Researcher: The target is a TfoX N-terminal domain-containing protein from Agrococcus: MPNRPETLERILAALDPLPIRLQSMFGEHALYCDDRIFAFVCDDTLLLKLVPEAAELTEPLARGEAYPGSKPYGIVEVDRLGDVDWLHETVQTIAATQVPKPRKPSAARSAKPGR

The starting design is a 71-residue minibinder: MKRYLLVPKYEYNGKPYTLEREVTEDELDMVLDDFLPEIFAKVNMFVYVYELSEDGKEKNFVSTEYIPKEQ

Computed backbone of the complex, before any changes:
């Protein structure tokens, strides 16, 4: 199921004024802080990356998989989006562990003609 | 702008899974190099990549990609 715009708007508002970039993929989204990935939004659900550095912050969260066989993520329920101090500390802690990945246009790939 | 159909395939607990995702050319490398490897770090996956025609009625095979990528 594609993420609803209302869901994305609510999540982005809770993260303001952190330097957030939203990267869309058909229906799903990745979230970056300072170009460092920290979360996904799948099926209208915010899923935080689980890293050792943020273990105490994410410990209360239920665990979920984005897909069968995916690694586990911490589920952030809508009510926790109002806990702005916790949310911002957690997001920044996760992002700090990541290598920055600035978005750049990629070269197009072309199909090879069949015979 | 070109569009692509990605068809990831993997097995988990002895069961096959197939996904389908349409992406634009600007999204293609991010999905293949960052998004899928991040989410599916615990499985071996291959991805059929197709270029879509402008009207979306035809798909033309481009490549097979592997997650994790081979060295």
């Amino acid at each position: 199921m594609p993420n609803r715009p209302e869901t994305l708007e609510r999540i982005l508002a809770a993260l303001d004024p952190l330097p957030i970039r939203l990267q869309s993929m058909f229906g799903e989204h990745a979230l970056y802080c300072d170009d460092r990935i920290f979360a996904f939004v799948c099926d209208d659900t915010l899923l935080l990356k689980l890293v050792p550095e943020a273990a105490e912050l994410t410990e209360p969260l239920a665990r979920g998989e984005a897909y069968p066989g995916s690694k586990p993520y911490g589920i952030v329920e809508v009510d926790r989006l109002g806990d702005v101090d916790w949310l911002h500390e957690t997001v920044q802690t996760i992002a700090a562990t990541q290598v920055p990945k600035p978005r750049k246009p990629s070269a197009a790939r072309s199909a090879k003609p069949g015979r | 702008m070109k569009r692509y159909l990605l068809v990831p395939k993997y097995e988990y607990n002895g069961k096959p899974y197939t996904l389908e995702r349409e992406v634009t050319e600007d999204e293609l490398d991010m999905v293949l190099d960052d998004f899928l490897p991040e989410i599916f770090a615990k499985v071996n996956m291959f991805v059929y990549v197709y270029e879509l025609s402008e009207d979306g009625k035809e798909k033309n095979f481009v490549s097979t990609e592997y997650i994790p990528k081979e060295q």

Where do they meet?

Modeller: The binder's helix lies against the target's Met25 and Phe40, with Lys49, Lys71 and Lys101 nearby. Its strands reach target loops around Phe26, Pro68 and Arg109. All structures and binding outcomes here are computed predictions rather than measurements.

Researcher: How does Y4N+E27L compare in affinity with the start, our first template?

Modeller: Its predicted affinity matches closely, so the template stays. Asn4 in the first strand loses tyrosine's contacts with target Arg109. In the helix, Leu27 trades a hydrogen bond to target Ser24 for packing against Gln23.

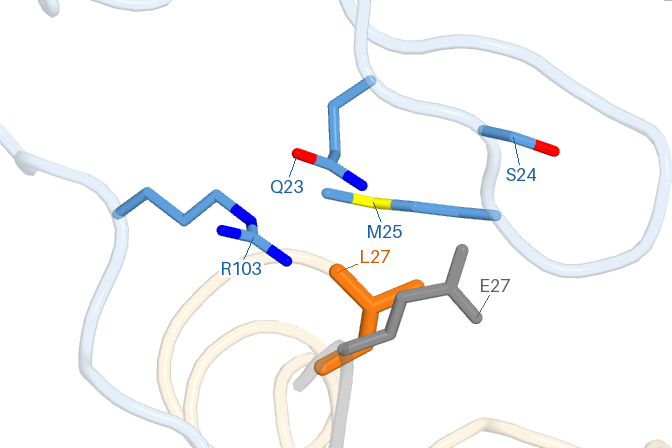
E27L near target Gln23 and Ser24, with the old side chain gray, the new one orange and target residues blue. Each close-up shows one of several predicted models, with close polar atoms joined by dashes; only those that persist from model to model count as bonds in the text.

Researcher: Evaluate the effect of Y12A on affinity.

Modeller: Predicted affinity increases, and this becomes the template. Tyr12 in the first strand rests on target Pro68 and Gly69, which alanine only grazes. Less bulk may let the binder settle better, as its Glu27 gains a hydrogen bond to the backbone of target Phe26.

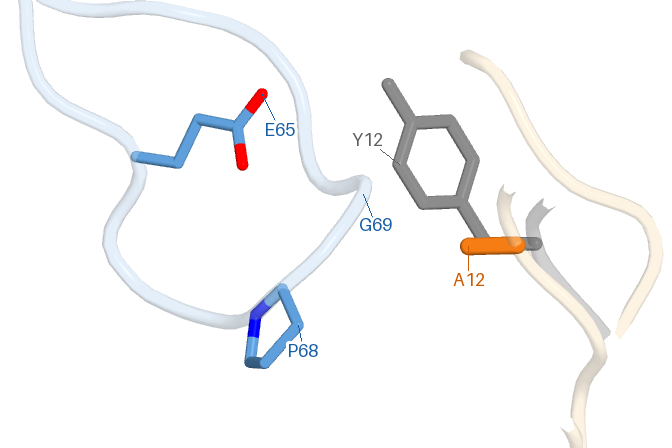
Y12A beside target Pro68 and Gly69.

Researcher: Say whether L36I+E51M hurts or helps binding.

Modeller: It hurts in the prediction and is dropped. Leu36 in the helix touches target Phe26, but the differently branched isoleucine does not. Position 51, in the third strand, has no lasting contact either way. Lost packing is a plausible cause, though neither change is tested alone.

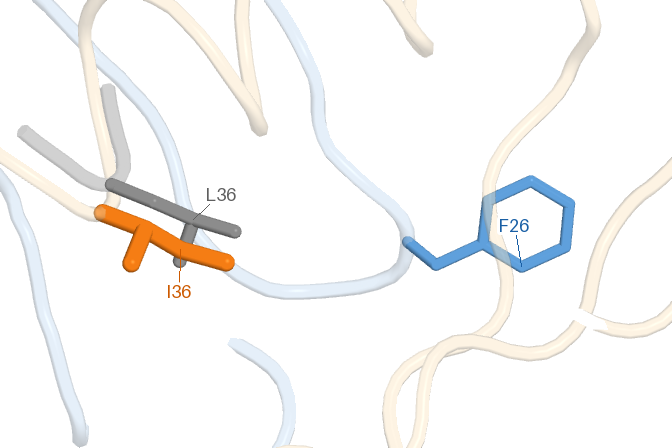
L36I beside target Phe26.

Researcher: Tell me plainly whether V31F helps or harms.

Modeller: It harms modelled binding, so Val31 stays in the helix. Both side chains meet target Met25 and Phe26, but the binder's Leu6, Val23 and Glu27 lose their contacts with Phe26. The larger ring probably crowds them out.

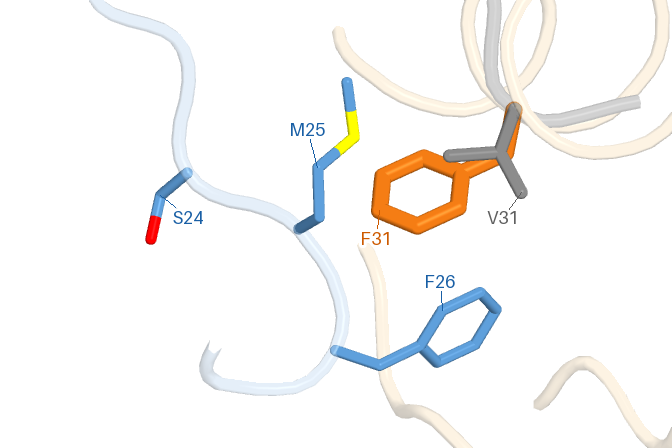
V31F beside target Met25 and Phe26.

Researcher: How does R21S compare with the template?

Modeller: It falls short in predicted affinity and is set aside. Serine in the second strand still touches target Phe26, but the binder shifts, and its Val23 and Glu27 lose hold of that residue. Arginine's long side chain may steady the arrangement.

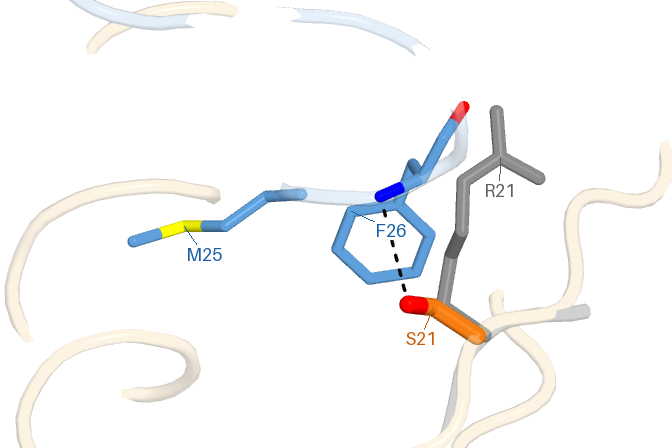
R21S near target Met25 and Phe26, with the old binder laid onto the new pose.

Researcher: What effect does L28W have on affinity?

Modeller: No discernible effect is predicted, and leucine stays. This helix position has no stable contact in the template, whereas tryptophan reaches target Lys112 and Arg115. The binder's Leu6 meanwhile leaves target Phe26, perhaps offsetting the gain.

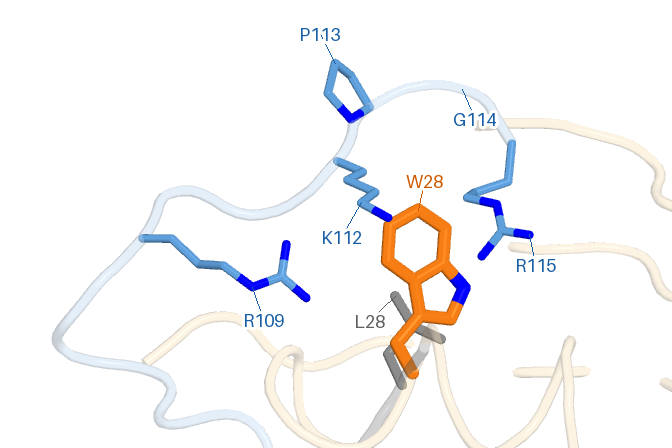
L28W near target Lys112 and Arg115.

Researcher: Does S63F hurt or help?

Modeller: It helps predicted binding and is carried forward. Serine in the fourth strand makes no lasting contact, while phenylalanine lies against target Arg115, which also gains salt bridges to the binder's Asp33 and Glu65. An aromatic face may help position the target's tail.

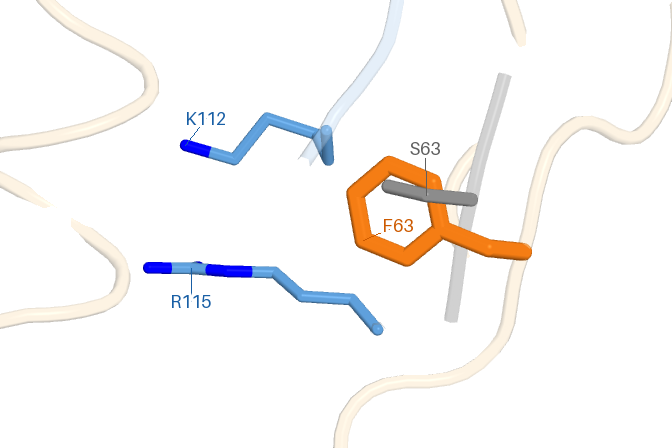
S63F near target Lys112 and Arg115.

Researcher: Plainly, does N13Y help or harm?

Modeller: It is expected to help binding, and it joins the template. Asn13, in a loop, does not engage the target. Tyrosine covers target Pro68 and Gly69 and hydrogen-bonds to Glu65. A ring suited to proline, tipped with a hydroxyl suited to an acid, probably explains the gain.

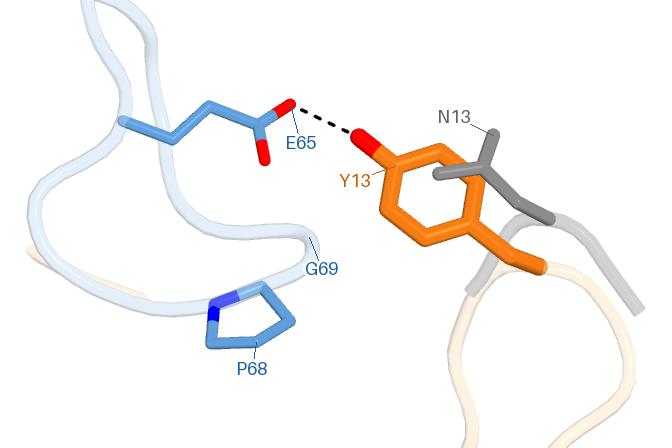
N13Y beside target Glu65, Pro68 and Gly69.

Researcher: How does V23I+D34F compare with the template?

Modeller: It outperforms it in predicted affinity, and both changes are kept. Ile23 in the second strand touches target Phe26, as valine does. In the helix, Phe34 gives up a salt bridge with target Lys101 to nestle against Met25, Ile37, Phe40 and Lys101. Covering that largely hydrophobic patch looks useful, but this round cannot divide the credit.

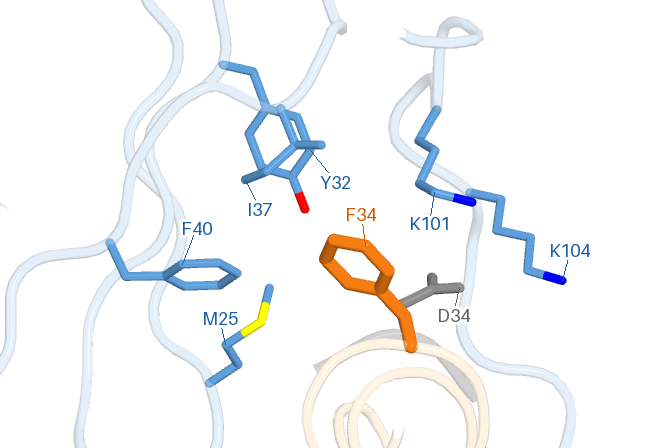
D34F among target Met25, Ile37, Phe40 and Lys101.

Researcher: Evaluate the effect of M30L.

Modeller: Computed affinity hardly moves, so Met30 stays. Leucine preserves this helix position's contact with target Met25 and adds Gln23, while the binder's Glu27 loses its hydrogen bond. Either hydrophobic side chain seems adequate.

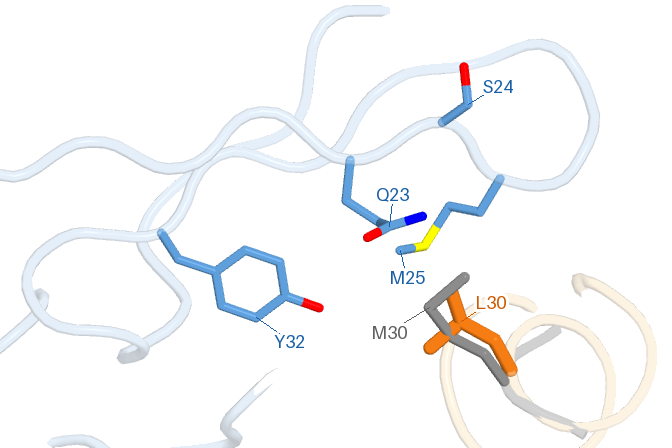
M30L beside target Gln23 and Met25.

Researcher: Say whether F34R hurts or helps.

Modeller: It hurts predicted binding, so Phe34 remains. Arginine hydrogen-bonds to the backbone of target Lys101 and Pro102, but abandons Met25, Ile37 and Phe40 and brings its positive charge close to Lys101. Both the lost packing and the repulsion probably count against it.

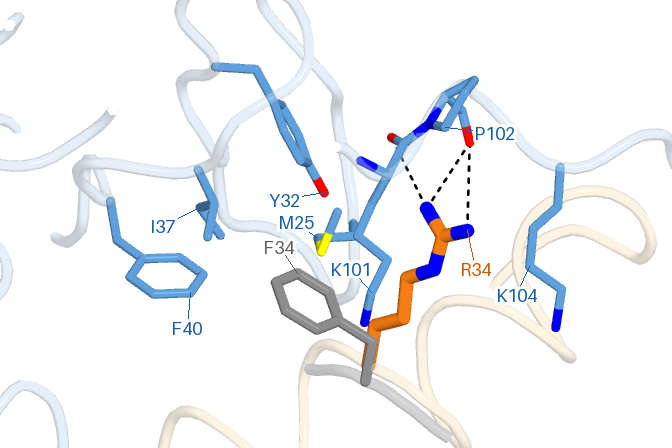
F34R near target Met25, Ile37, Phe40, Lys101 and Pro102.

Researcher: Tell me plainly whether K42I helps or harms.

Modeller: Neither, really, in the prediction, and the template stands. Lysine in this binder loop leans on target Lys71, and isoleucine keeps that contact while adding Ser70. The charge appears dispensable.

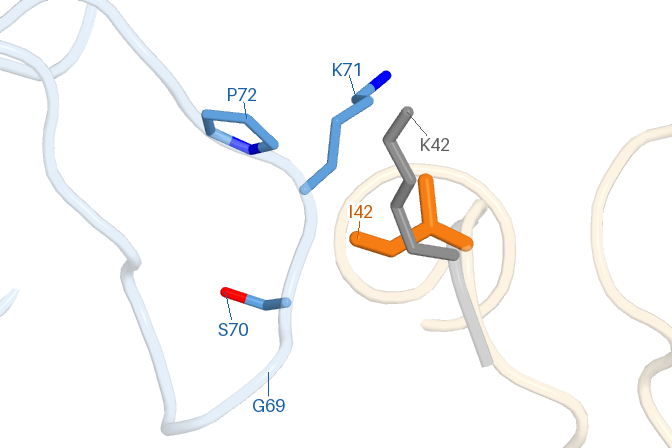
K42I beside target Ser70 and Lys71.

Researcher: How does Y10G+E38A compare in affinity?

Modeller: It is predicted to fall far short and is discarded. In the template, first-strand Tyr10 hydrogen-bonds to the backbone of target Pro68. Helix residue Glu38 forms salt bridges with target Lys49 and Lys71, hydrogen-bonds to Tyr73 and touches Phe40. Glycine and alanine lack those polar groups, but the variant cannot be placed reliably, so its contacts and each change's share are unknown.

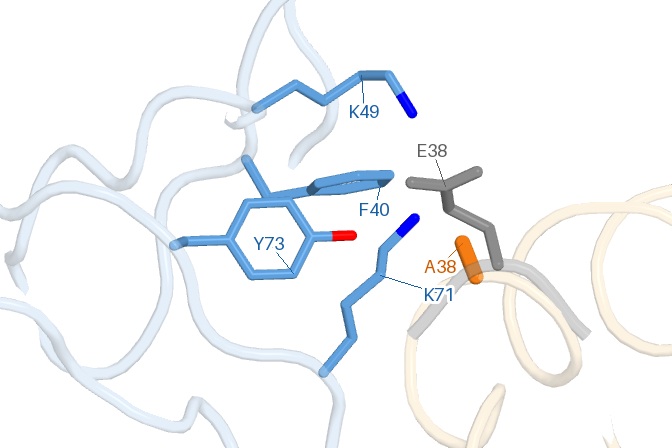
E38A near target Lys49, Lys71 and Tyr73, with the variant laid onto the earlier design's pose.

Researcher: What does A12Y+D33W do to affinity?

Modeller: Predicted affinity decreases sharply, and neither change is kept. Tyr12 returns to target Pro68 and Gly69, while the binder's Tyr13 loses those contacts and its hydrogen bond. In the helix, Trp33 exchanges a salt bridge with target Arg109 for packing against Gly114 and Arg115. The tyrosines seem to compete, though the lost bridge may matter too.

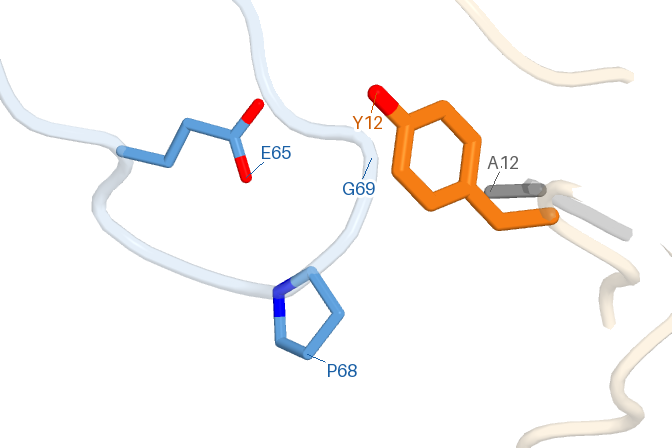
A12Y beside target Glu65, Pro68 and Gly69.

Researcher: Does E27I hurt or help?

Modeller: It hurts modelled binding, so Glu27 stays. Isoleucine loses the hydrogen bond to the backbone of target Phe26 and only brushes that stretch. The binder's Phe34 also slips off target Met25 and Phe40. That slip may matter more, since leucine at 27 is tolerated alongside Y4N in the starting design.

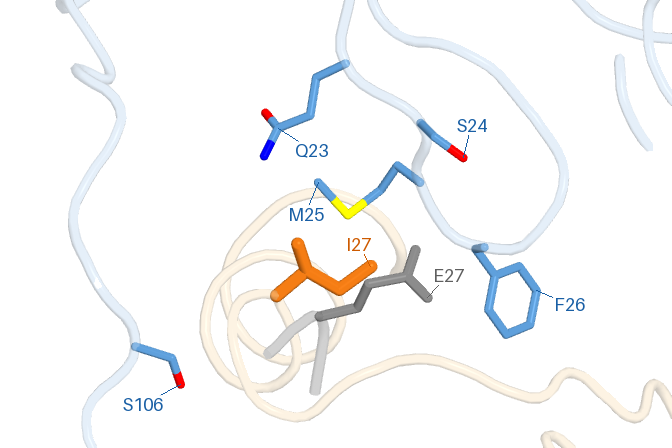
E27I near target Gln23, Ser24, Met25 and Phe26.

Researcher: Plainly, does F63Y help or harm?

Modeller: Neither, as predicted binding is about the same, and Phe63 remains. It now rests on target Arg109 and Ala111, whereas tyrosine meets Lys112 and Pro113. The target's tail seems to accommodate either ring.

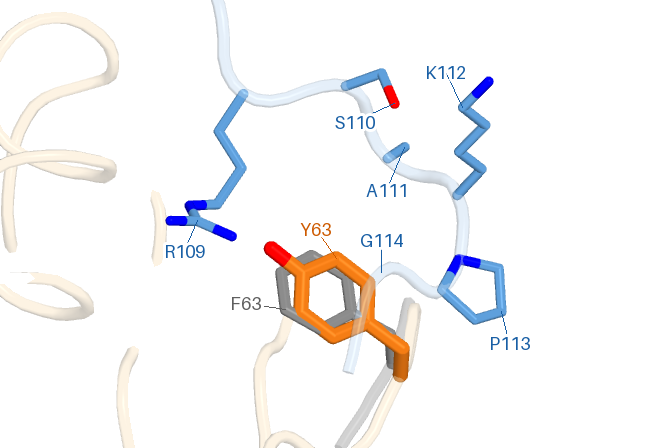
F63Y near target Arg109, Ala111, Lys112 and Pro113.

Researcher: How does F35Y compare with the template?

Modeller: Its predicted affinity falls short, so Phe35 stays in the helix. Tyrosine retains contact with target Met25, Phe26 and Phe40 but loses Glu28. Its hydroxyl may be awkward to bury in this mostly nonpolar spot.

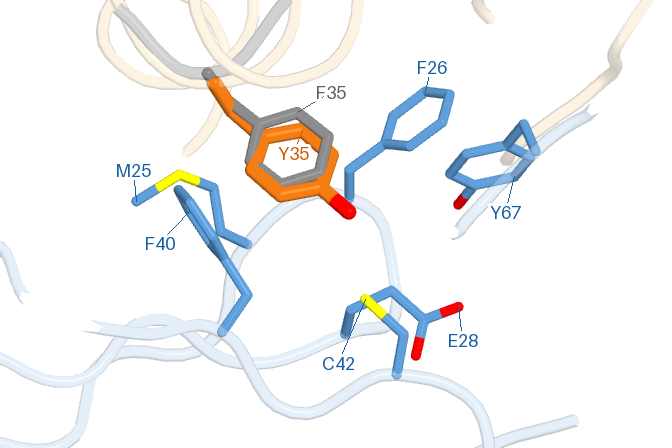
F35Y among target Met25, Phe26, Glu28 and Phe40.

Researcher: Which design ranks best overall?

Modeller: The one carrying Y12A+N13Y+V23I+D34F+S63F, with a confidently modelled interface and far better predicted binding than the start: MKRYLLVPKYEAYGKPYTLEREITEDELDMVLDFFLPEIFAKVNMFVYVYELSEDGKEKNFVFTEYIPKEQ

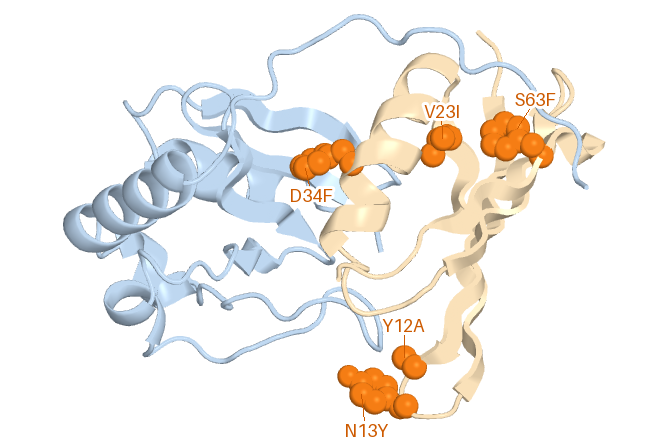
The final complex, with the target pale blue, the binder pale orange and side chains that differ from the start as orange spheres.

Researcher: What does this target want from a binder?

Modeller: The predictions favor a hydrophobic helix face, with Phe34 and Phe35 over the target's Met25 and Phe40. Around target Phe26, they favor compact Val31, long Arg21 and hydrogen-bonding Glu27, probably supported by Leu36. Acids at binder positions 38 and 33 appear to suit the target's Lys49, Lys71 and Arg109, although that evidence comes from paired changes, as it does for the binder's Tyr10. They also favor a small residue at 12 beside Tyr13 to meet the target's Pro68 loop, and an aromatic ring at 63 for its tail.

Binder positions 28, 30 and 42 tolerate the alternatives tried. The predictions argue against a bulky ring at 31, arginine at 34, a hydroxyl at 35, serine at 21 and isoleucine at 27, and most strongly against removing Tyr10 and Glu38 together or combining Tyr12 with Trp33.